Mutations in a minibinder against a bacterial enamine/imine deaminase

Target, bacterial enamine/imine deaminase: MSNRQHATSGSPFEGQFGFCRAIRTGKRIIVAGTGPIEPDGSTTPGDAAAQAARCCDLIIAAIEHLGGSASDVVRTRMLLTDFDDQDAVGAVHARYFGAAKPAATMAGVAWLCRKEWKVEIEAEAILAD

Starting binder, 90 residues: SRAERLNRASFIIILAMTSRDRESSEEKAREALEELKELAGPSGLEELLRRLKEAFERYREASRDESGLEEKFAARREARSILRSFAESQ

Modelled complex:
């Protein structure tokens, strides 16, 4: 088996733009920037907290698919389009990753890939020895 | 390869399971299950579907409030284990 394992979600954008949902090499798992996407391609309804929870669920599912767990997460980056969503998104992050306590970034961006996205999250995990 | 397609279909099923929108979740899961059926043939498929349905229900039940995160993760891990065992038996 190769040293690199890819998680591919079946999204047409992964093939079109040449990326995967997550990649593992050795003990490292790197998860692509993850928006609040439902299985039919629509955006998760609700506020920034609901969207952030969806992002975290997708991220952890990808990490688990590649042999890791939420406790292995060492880095997160939360990208927001609205300053006022900081506390709501931060609370979700604490709920999902508070035990792992990753190095984290939260920052505002001018836009995300979908008009409806209030948040996008990326993450990295390093599996324990 | 066949193993790669089985693994991808399994992941898509898990991703669909994590959706709050049941209609979208069930349709996407059904599409991935059709690919699994094509790859694996009929042996054990009904039992697989029954077990996955039970795990999906536990996941949805645990997702009803914010305190159910560990139960949610456990249900997802169970579904992944069910899919892995099925793929290995093929």
């Amino acid at each position: 088996m190769s040293n690199r394992q890819h998680a591919t979600s079946g999204s047409p954008f992964e093939g079109q733009f040449g990326f995967c949902r997550a990649i593992r090499t050795g003990k490292r798992i790197i998860v692509a920037g993850t928006g609040p996407i439902e299985p039919d391609g629509s955006t998760t309804p609700g506020d920034a907290a609901a969207q952030a929870a969806r992002c975290c669920d997708l991220i952890i599912a990808a990490i688990e698919h590649l042999g890791g767990s939420a406790s292995d997460v060492v880095r997160t980056r939360m990208l927001l389009t609205d300053f006022d969503d900081q506390d709501a998104v931060g609370a979700v992050h604490a709920r999902y990753f508070g035990a792992a306590k990753p190095a984290a970034t939260m920052a505002g961006v001018a836009w995300l890939c979908r008009k409806e996205w209030k948040v996008e999250i990326e993450a990295e995990a390093i599996l324990a020895d | 390869s066949r193993a790669e397609r089985l693994n991808r279909a399994s992941f898509i099923i898990i991703l669909a399971m994590t959706s709050r929108d049941r209609e979208s979740s069930e349709e996407k899961a059904r599409e991935a299950l059709e690919e699994l059926k094509e790859l694996a043939g009929p042996s054990g498929l009904e039992e697989l579907l029954r077990r996955l349905k039970e795990a999906f229900e536990r996941y949805r039940e645990a997702s009803r409030d914010e305190s159910g995160l560990e139960e949610k993760f456990a249900a997802r891990r169970e579904a992944r284990s069910i899919l892995r065992s099925f793929a290995e038996s093929q």

All structures and outcomes reported here were computed, and none was verified by measurement.

Trial 1. Asn7His + Leu69Tyr was applied to the starting binder, the best design so far. Asn7, in the binder's first helix, had hydrogen-bonded to target His65, and Leu69, in the fourth, had rested against target Arg95 and Tyr96. Predicted affinity was greatly reduced, and the pair was dropped. No reliable bound structure emerged. Both replacements were bulkier and may have fitted poorly, but their effects could not be separated.

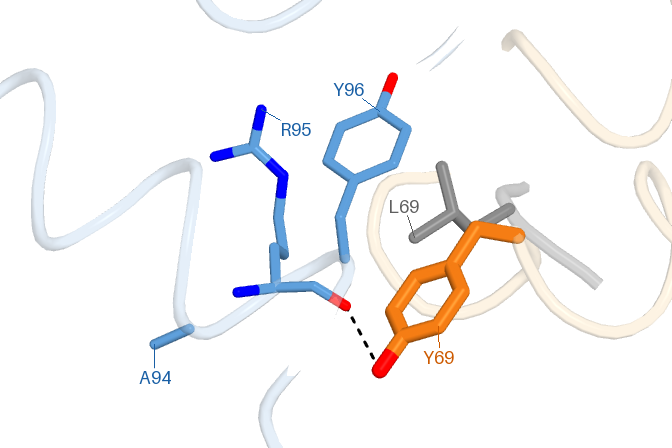
Leu69Tyr beside target Ala94, Arg95 and Tyr96, with the old side chain gray, the new one orange and target residues blue. Here and below, any dashes link polar atoms that lie close in one sampled model; a bond that most other predictions lack is treated as absent in the text.

Trial 2. Phe11Met + Phe73Leu replaced two aromatic residues. Phe11, in the first helix, had lain among target Ala7, Thr8, Arg21, Ala62 and His65, while Phe73, in the fourth, had met target Ile60 and Tyr96. Checked in silico, the pair looked like a downgrade and was discarded. Its placement on the target was uncertain. Both new side chains were hydrophobic, so a loss of ring shape at one or both sites was a possible cause.

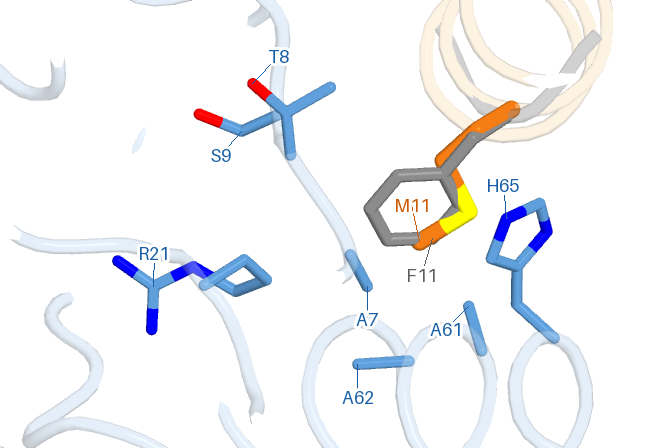
Phe11Met with target Ala7, Thr8, Arg21, Ala62 and His65.

Trial 3. Leu15Glu + Ser24Glu was considered next. Binder Leu15, in the first helix, had touched target Ser9, and Ser24, in the second, had touched target Asp40. The pair was predicted to worsen binding severely and was rejected. No dependable complex was obtained. Glu15 may have put a charge where nonpolar packing was needed, and Glu24 may have been repelled by Asp40.

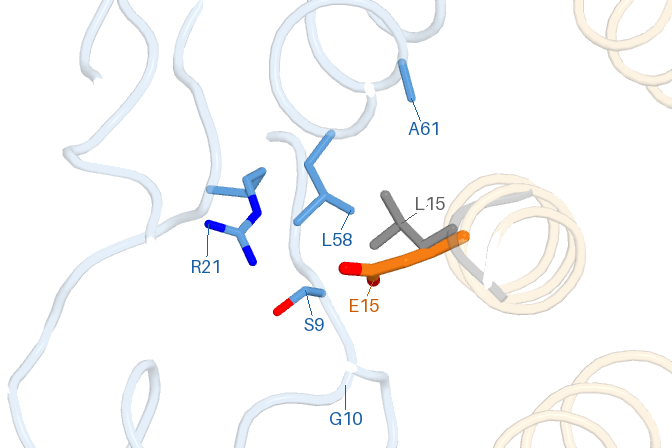
Leu15Glu with target Ser9, Gly10, Arg21, Leu58 and Ala61.

Trial 4. Ile14Lys + Ser19Leu + Arg80Met was examined. In the binder, Ile14 had grazed target Ala61, the loop residue Ser19 had hydrogen-bonded to target Glu38 and touched Pro39, and Arg80 had formed a salt bridge with target Glu64. Modelled binding was greatly diminished, and the set was not kept. The binder could not be placed with confidence, which left the cause unresolved.

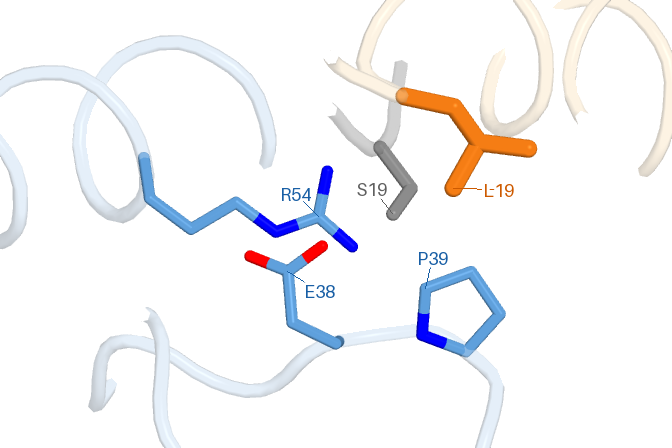
Ser19Leu with target Glu38, Pro39 and Arg54.

Trial 5. Arg8Tyr + Phe11Ser + Arg76Pro altered the first and fourth helices. Binder Arg8 had brushed target Thr8, and Phe11 had occupied its site between target Arg21 and His65. Arg76 had engaged target Asp57, Ile60 and Ala61 and paired with Glu64. With these mutations the binder was predicted to be a much looser partner, and they were dropped. The binding mode was unresolved. Serine could have left the ring's site empty, and proline could have distorted the helix.

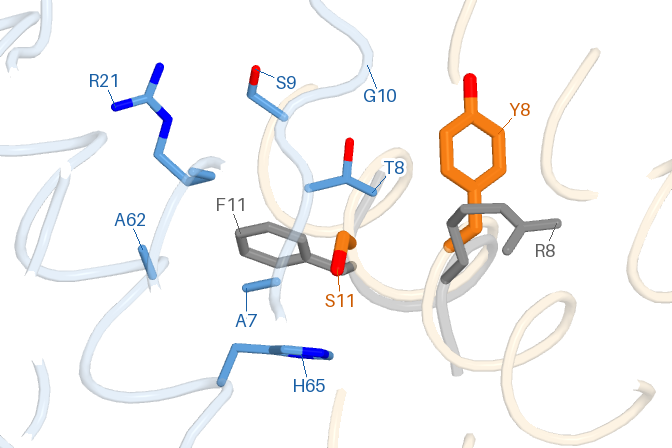
Phe11Ser and Arg8Tyr with target Ala7, Thr8, Ser9, Arg21 and His65.

Trial 6. Ser25Ile + Tyr59Lys changed residues in the binder's second and third helices that had only skimmed target Pro39 and Asp57, respectively. In the model, the pair appeared to compromise binding severely and was discarded. No trustworthy complex resulted, and such light original contacts did not explain the loss.

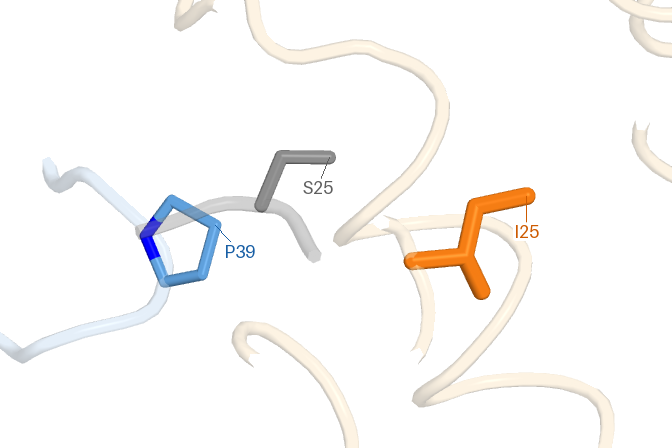
Ser25Ile, laid onto the earlier design's pose, beside target Pro39.

Trial 7. Asn7Leu replaced the binder amide that had hydrogen-bonded to target His65. Predicted affinity was reduced, so Asn7 stayed. Leucine hardly reached His65, and new contacts elsewhere, including a salt bridge from binder Arg77 to target Glu64, did not compensate. The position probably benefited from a suitably placed polar group.

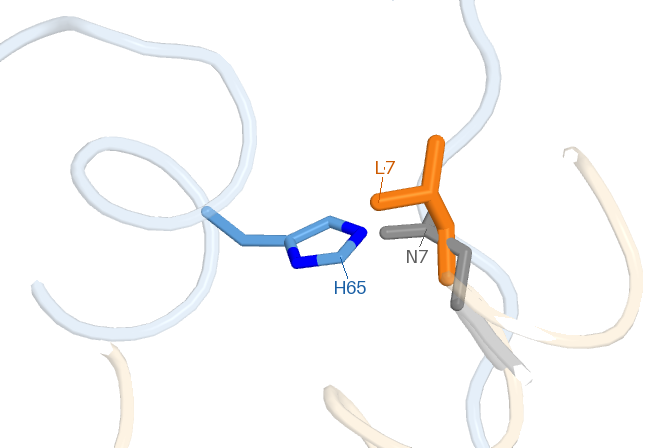
Asn7Leu beside target His65.

Trial 8. Phe73Leu alone removed the binder ring that had lain against target Ile60 and Tyr96. Computationally it looked neutral and was not adopted. Leucine made only faint contact with target Asp57 and Ile60, while the salt bridge to target Glu64 passed from binder Arg76 to Arg77. This tolerance suggested that Phe11Met had been the more costly mutation in trial 2.

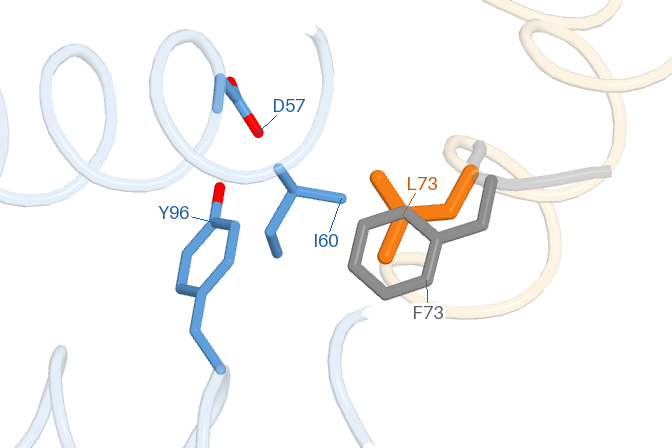
Phe73Leu with target Asp57, Ile60 and Tyr96.

Trial 9. Ala16Asp + Glu66Val was considered. Ala16, in the binder's first helix, had touched target Pro39, and the loop residue Glu66 had formed a salt bridge with target Arg95. The pair was expected to worsen binding greatly and was rejected. No well-defined complex was found. Crowding or charge repulsion near target Glu38 and Pro39, or loss of the salt bridge, could have been responsible.

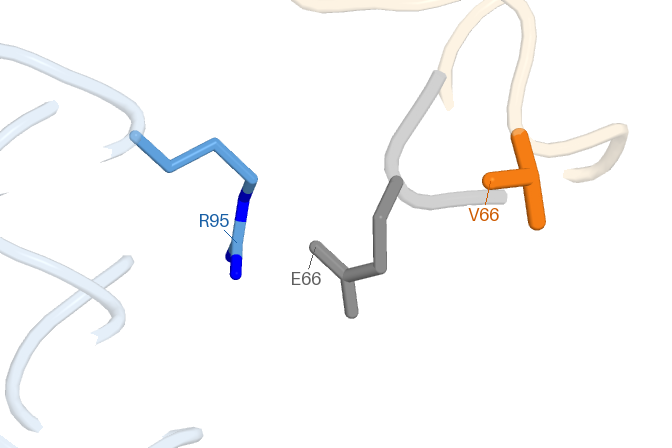
Glu66Val, laid onto the earlier design's pose, beside target Arg95.

Trial 10. Ser24Leu was examined at the second-helix position that had touched only target Asp40. Predicted binding was greatly enhanced, and the variant became the best design so far. Leucine spread across target Glu38, Pro39 and Asp40, and an unfavorable approach of binder Asp21 to Asp40 disappeared. Although acidic, this target loop offered a proline ring and other carbon atoms that a larger nonpolar side chain probably covered well.

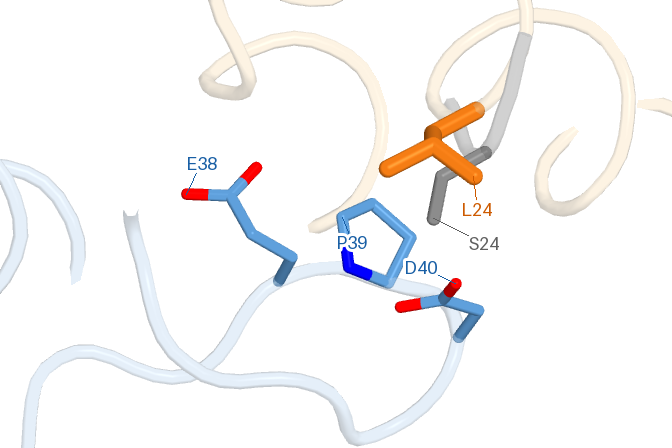
Ser24Leu with target Glu38, Pro39 and Asp40.

Trial 11. Leu15Asp + Phe73Tyr was made in the Leu24 design. Binder Leu15 had met target Ser9, and Phe73 had met target Ile60 and Tyr96. The model made this binder a much looser partner, and the pair was dropped. Asp15 only grazed target Pro39, Arg54 and Leu58, while Tyr73 lay against Ile60 and Ala70. The hydrogen bond from binder Asn7 to target His65 was also lost. As in trial 3, an acid at position 15 may have unsettled the first helix, though it was not tested alone.

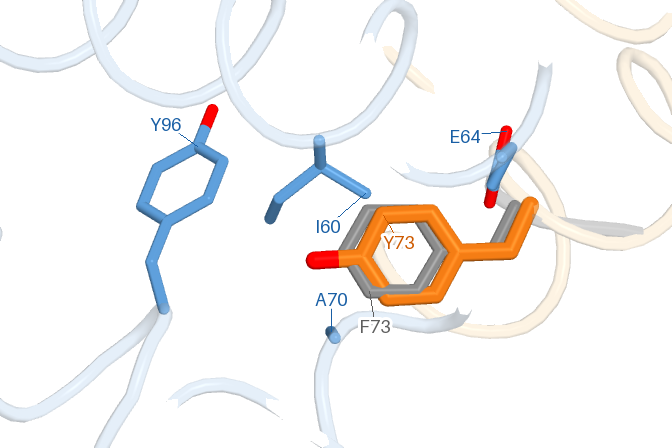
Phe73Tyr with target Ile60, Glu64, Ala70 and Tyr96.

Trial 12. Ala16Trp enlarged a binder residue that now only brushed target Pro39. In the calculation it appeared to compromise binding severely, so Ala16 stayed. Tryptophan reached target Glu38 and Pro39, but binder Asn7 lost its hydrogen bond to target His65. The bulky ring probably displaced the first helix, which would make this a position for a small side chain.

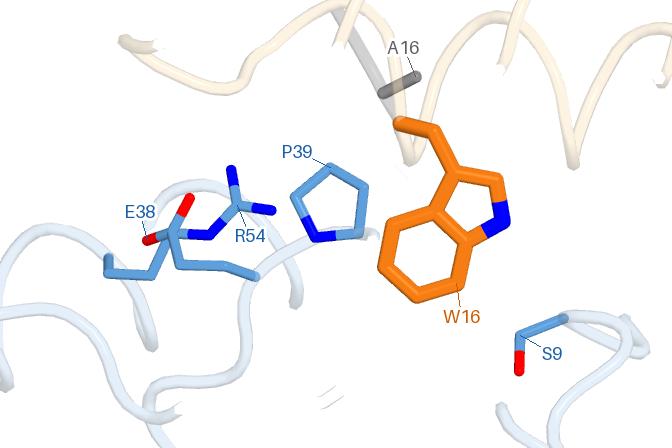
Ala16Trp with target Ser9, Glu38, Pro39 and Arg54.

Trial 13. Leu24Ala shortened the binder side chain that had covered target Glu38, Pro39 and Asp40. Predicted affinity was reduced, and Leu24 was retained. Alanine touched only Asp40, and binder Asp21 again came close to that like charge. Together with trial 10, this suggested that the position needed reach as well as nonpolar character.

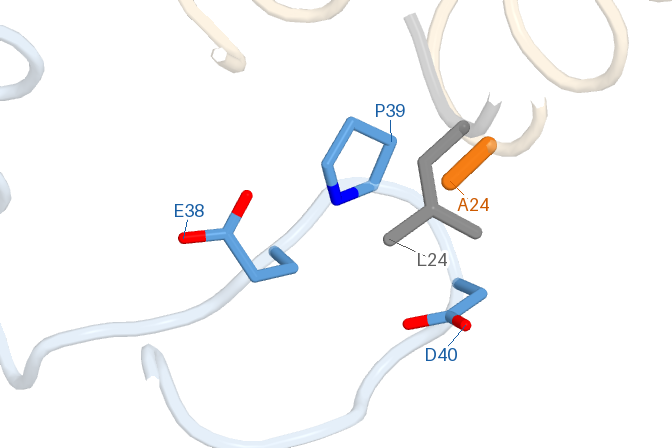
Leu24Ala with target Glu38, Pro39 and Asp40.

Trial 14. Arg8Thr replaced a first-helix residue that had leaned on target Thr8. Checked in silico, it looked roughly even with the best design so far and was not kept. The new threonine scarcely touched the target. Binder Tyr59 and Arg76 gained polar contacts with target Asp57, while binder Thr18 lost a hydrogen bond to target Arg54. These shifts may have offset one another, and the long arginine seemed dispensable.

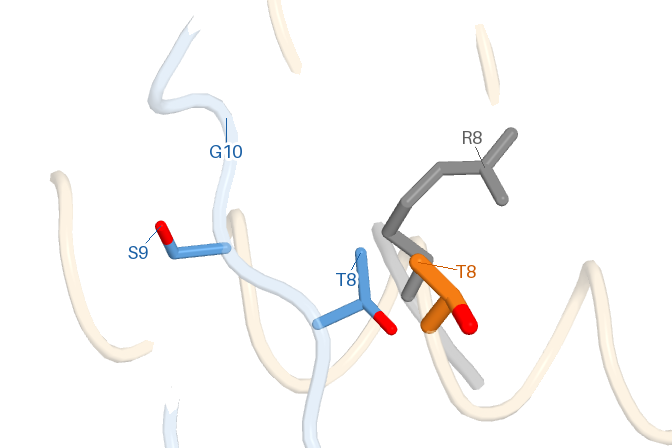
Binder Arg8Thr with target Thr8, Ser9 and Gly10.

Trial 15. Phe11Gln + Lys28Thr was considered. Binder Phe11 had contacted target Ala7, Thr8, Ser9, Arg21, Ala62 and His65, and Lys28, in the second helix, had touched target Pro39. The pair was predicted to worsen binding greatly and was rejected. Thr28 still met Pro39. Gln11 hydrogen-bonded to His65 and the Thr8 backbone but lost Ser9, Arg21 and Ala62, and binder Asn7 lost its bond to His65. The new polar contacts probably could not replace the ring's packing, although Lys28Thr may have contributed.

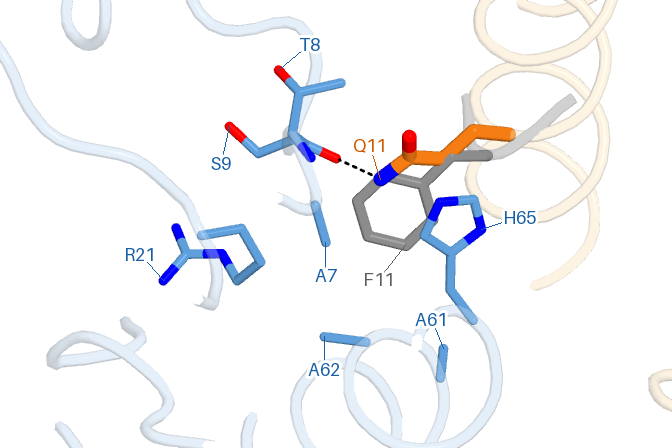
Phe11Gln with target Ala7, Thr8, Arg21, Ala62 and His65.

Trial 16. Phe11His + Ala16Gln + Leu69Arg was examined. Binder Phe11 had filled the same site, Ala16 had sat at the edge of target Pro39, and Leu69 had rested on target Arg95 and Tyr96. Computed binding was greatly diminished, and the set was discarded. No reliable placement was found. A more polar ring at position 11, added bulk at 16 and a positive charge facing Arg95 were all plausible causes.

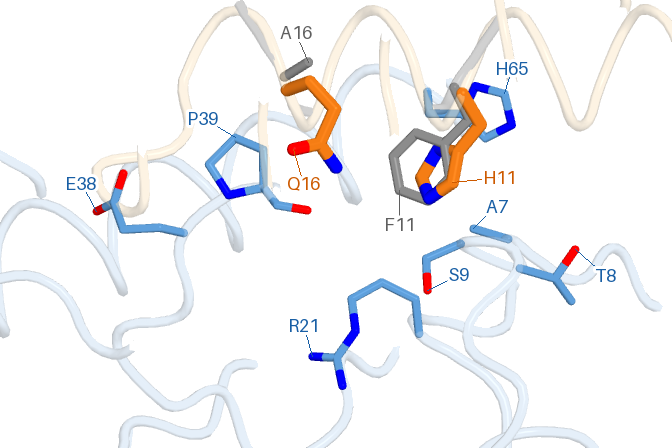
Phe11His and Ala16Gln, laid onto the earlier design's pose, with target Ala7, Thr8, Arg21, Glu38, Pro39 and His65.

Trial 17. Lys72Arg + Arg80Ala changed the binder's fourth helix. Lys72 had formed a salt bridge with target Asp57 and a hydrogen bond with Tyr96, and Arg80 had paired with target Glu64. The binder was predicted to be a tighter partner and became the best design so far. Arg72 kept only the Tyr96 bond, and Ala80 still touched Glu64. Binder Arg8, Ile14 and Thr18 gained packing against target Ser9, Ala61 and Asp57, respectively. Better seating of the first helix may have outweighed the two lost salt bridges, but neither mutation could be credited alone.

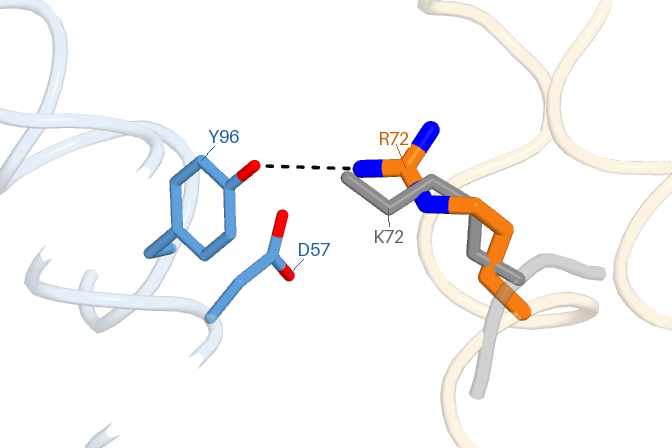
Lys72Arg with target Asp57 and Tyr96.

Trial 18. Arg8Gln + Asp21Asn + Ser67Asp was added to that design. Binder Arg8 had lain along target Thr8, Ser9 and Gly10, whereas the loop residues Asp21 and Ser67 had no persistent target contacts. In the model, the set appeared to boost binding and gave a new best design so far. Gln8 hydrogen-bonded to target Thr8 and touched Ser9, while Asn21 and Asp67 made no lasting contact. The new bond may have helped, as may removing a negative charge near the acidic target loop, but the contributions were not separated.

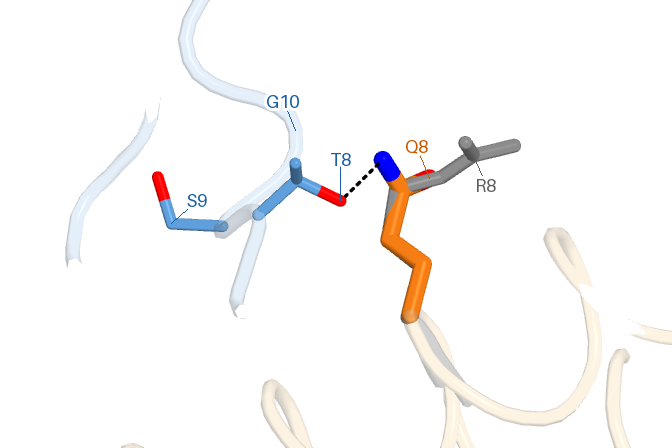
Binder Arg8Gln with target Thr8, Ser9 and Gly10.

Trial 19. Thr18Ser removed a methyl group from a first-helix residue that had touched target Asp57 and hydrogen-bonded through its backbone to target Arg54. Predicted affinity was essentially unchanged, and Thr18 stayed. Serine lost the Asp57 contact but preserved the backbone bond, which was probably the more important interaction.

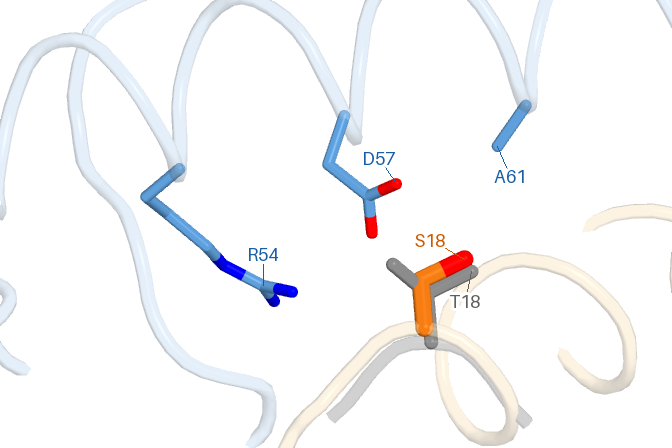
Thr18Ser with target Arg54, Asp57 and Ala61.

The best design overall came from trial 18 and carried Arg8Gln + Asp21Asn + Ser24Leu + Ser67Asp + Lys72Arg + Arg80Ala. It had a confidently modelled interface and was predicted to bind far better than the starting binder.

Final binder: SRAERLNQASFIIILAMTSRNRELSEEKAREALEELKELAGPSGLEELLRRLKEAFERYREASRDEDGLEERFAARREAASILRSFAESQ

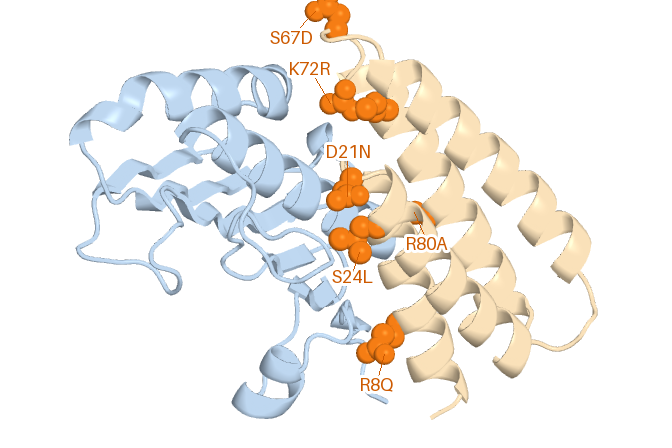
The final complex, with the target pale blue, the binder pale orange and the side chains that differ from the start shown as orange spheres.

For this target, the predictions favored a leucine-sized nonpolar side chain at binder position 24, covering the target loop around Pro39 and Asp40. In the first helix, they favored Phe11 in the site bounded by target Ala7, Arg21, Ala62 and His65, with Asn7 hydrogen-bonded to His65 and a small residue at position 16. Position 18 could be threonine or serine, with its backbone bonded to target Arg54. Gln8, bonded to target Thr8, belonged to a favorable set of mutations.

In the binder's fourth helix, the preferred design placed hydrophobic Leu69 and Phe73 against target Tyr96, although leucine was tolerated at 73. Arg76 paired with target Asp57 and Glu64, whereas salt bridges from positions 72 and 80 were not required.

The predictions argued against a large ring at binder position 16, a short side chain at 24 and leucine at 7. On weaker evidence, drawn from combined mutations, they also disfavored replacing Phe11 or Leu69, placing acids at 15, 16 or 24, and putting proline at 76.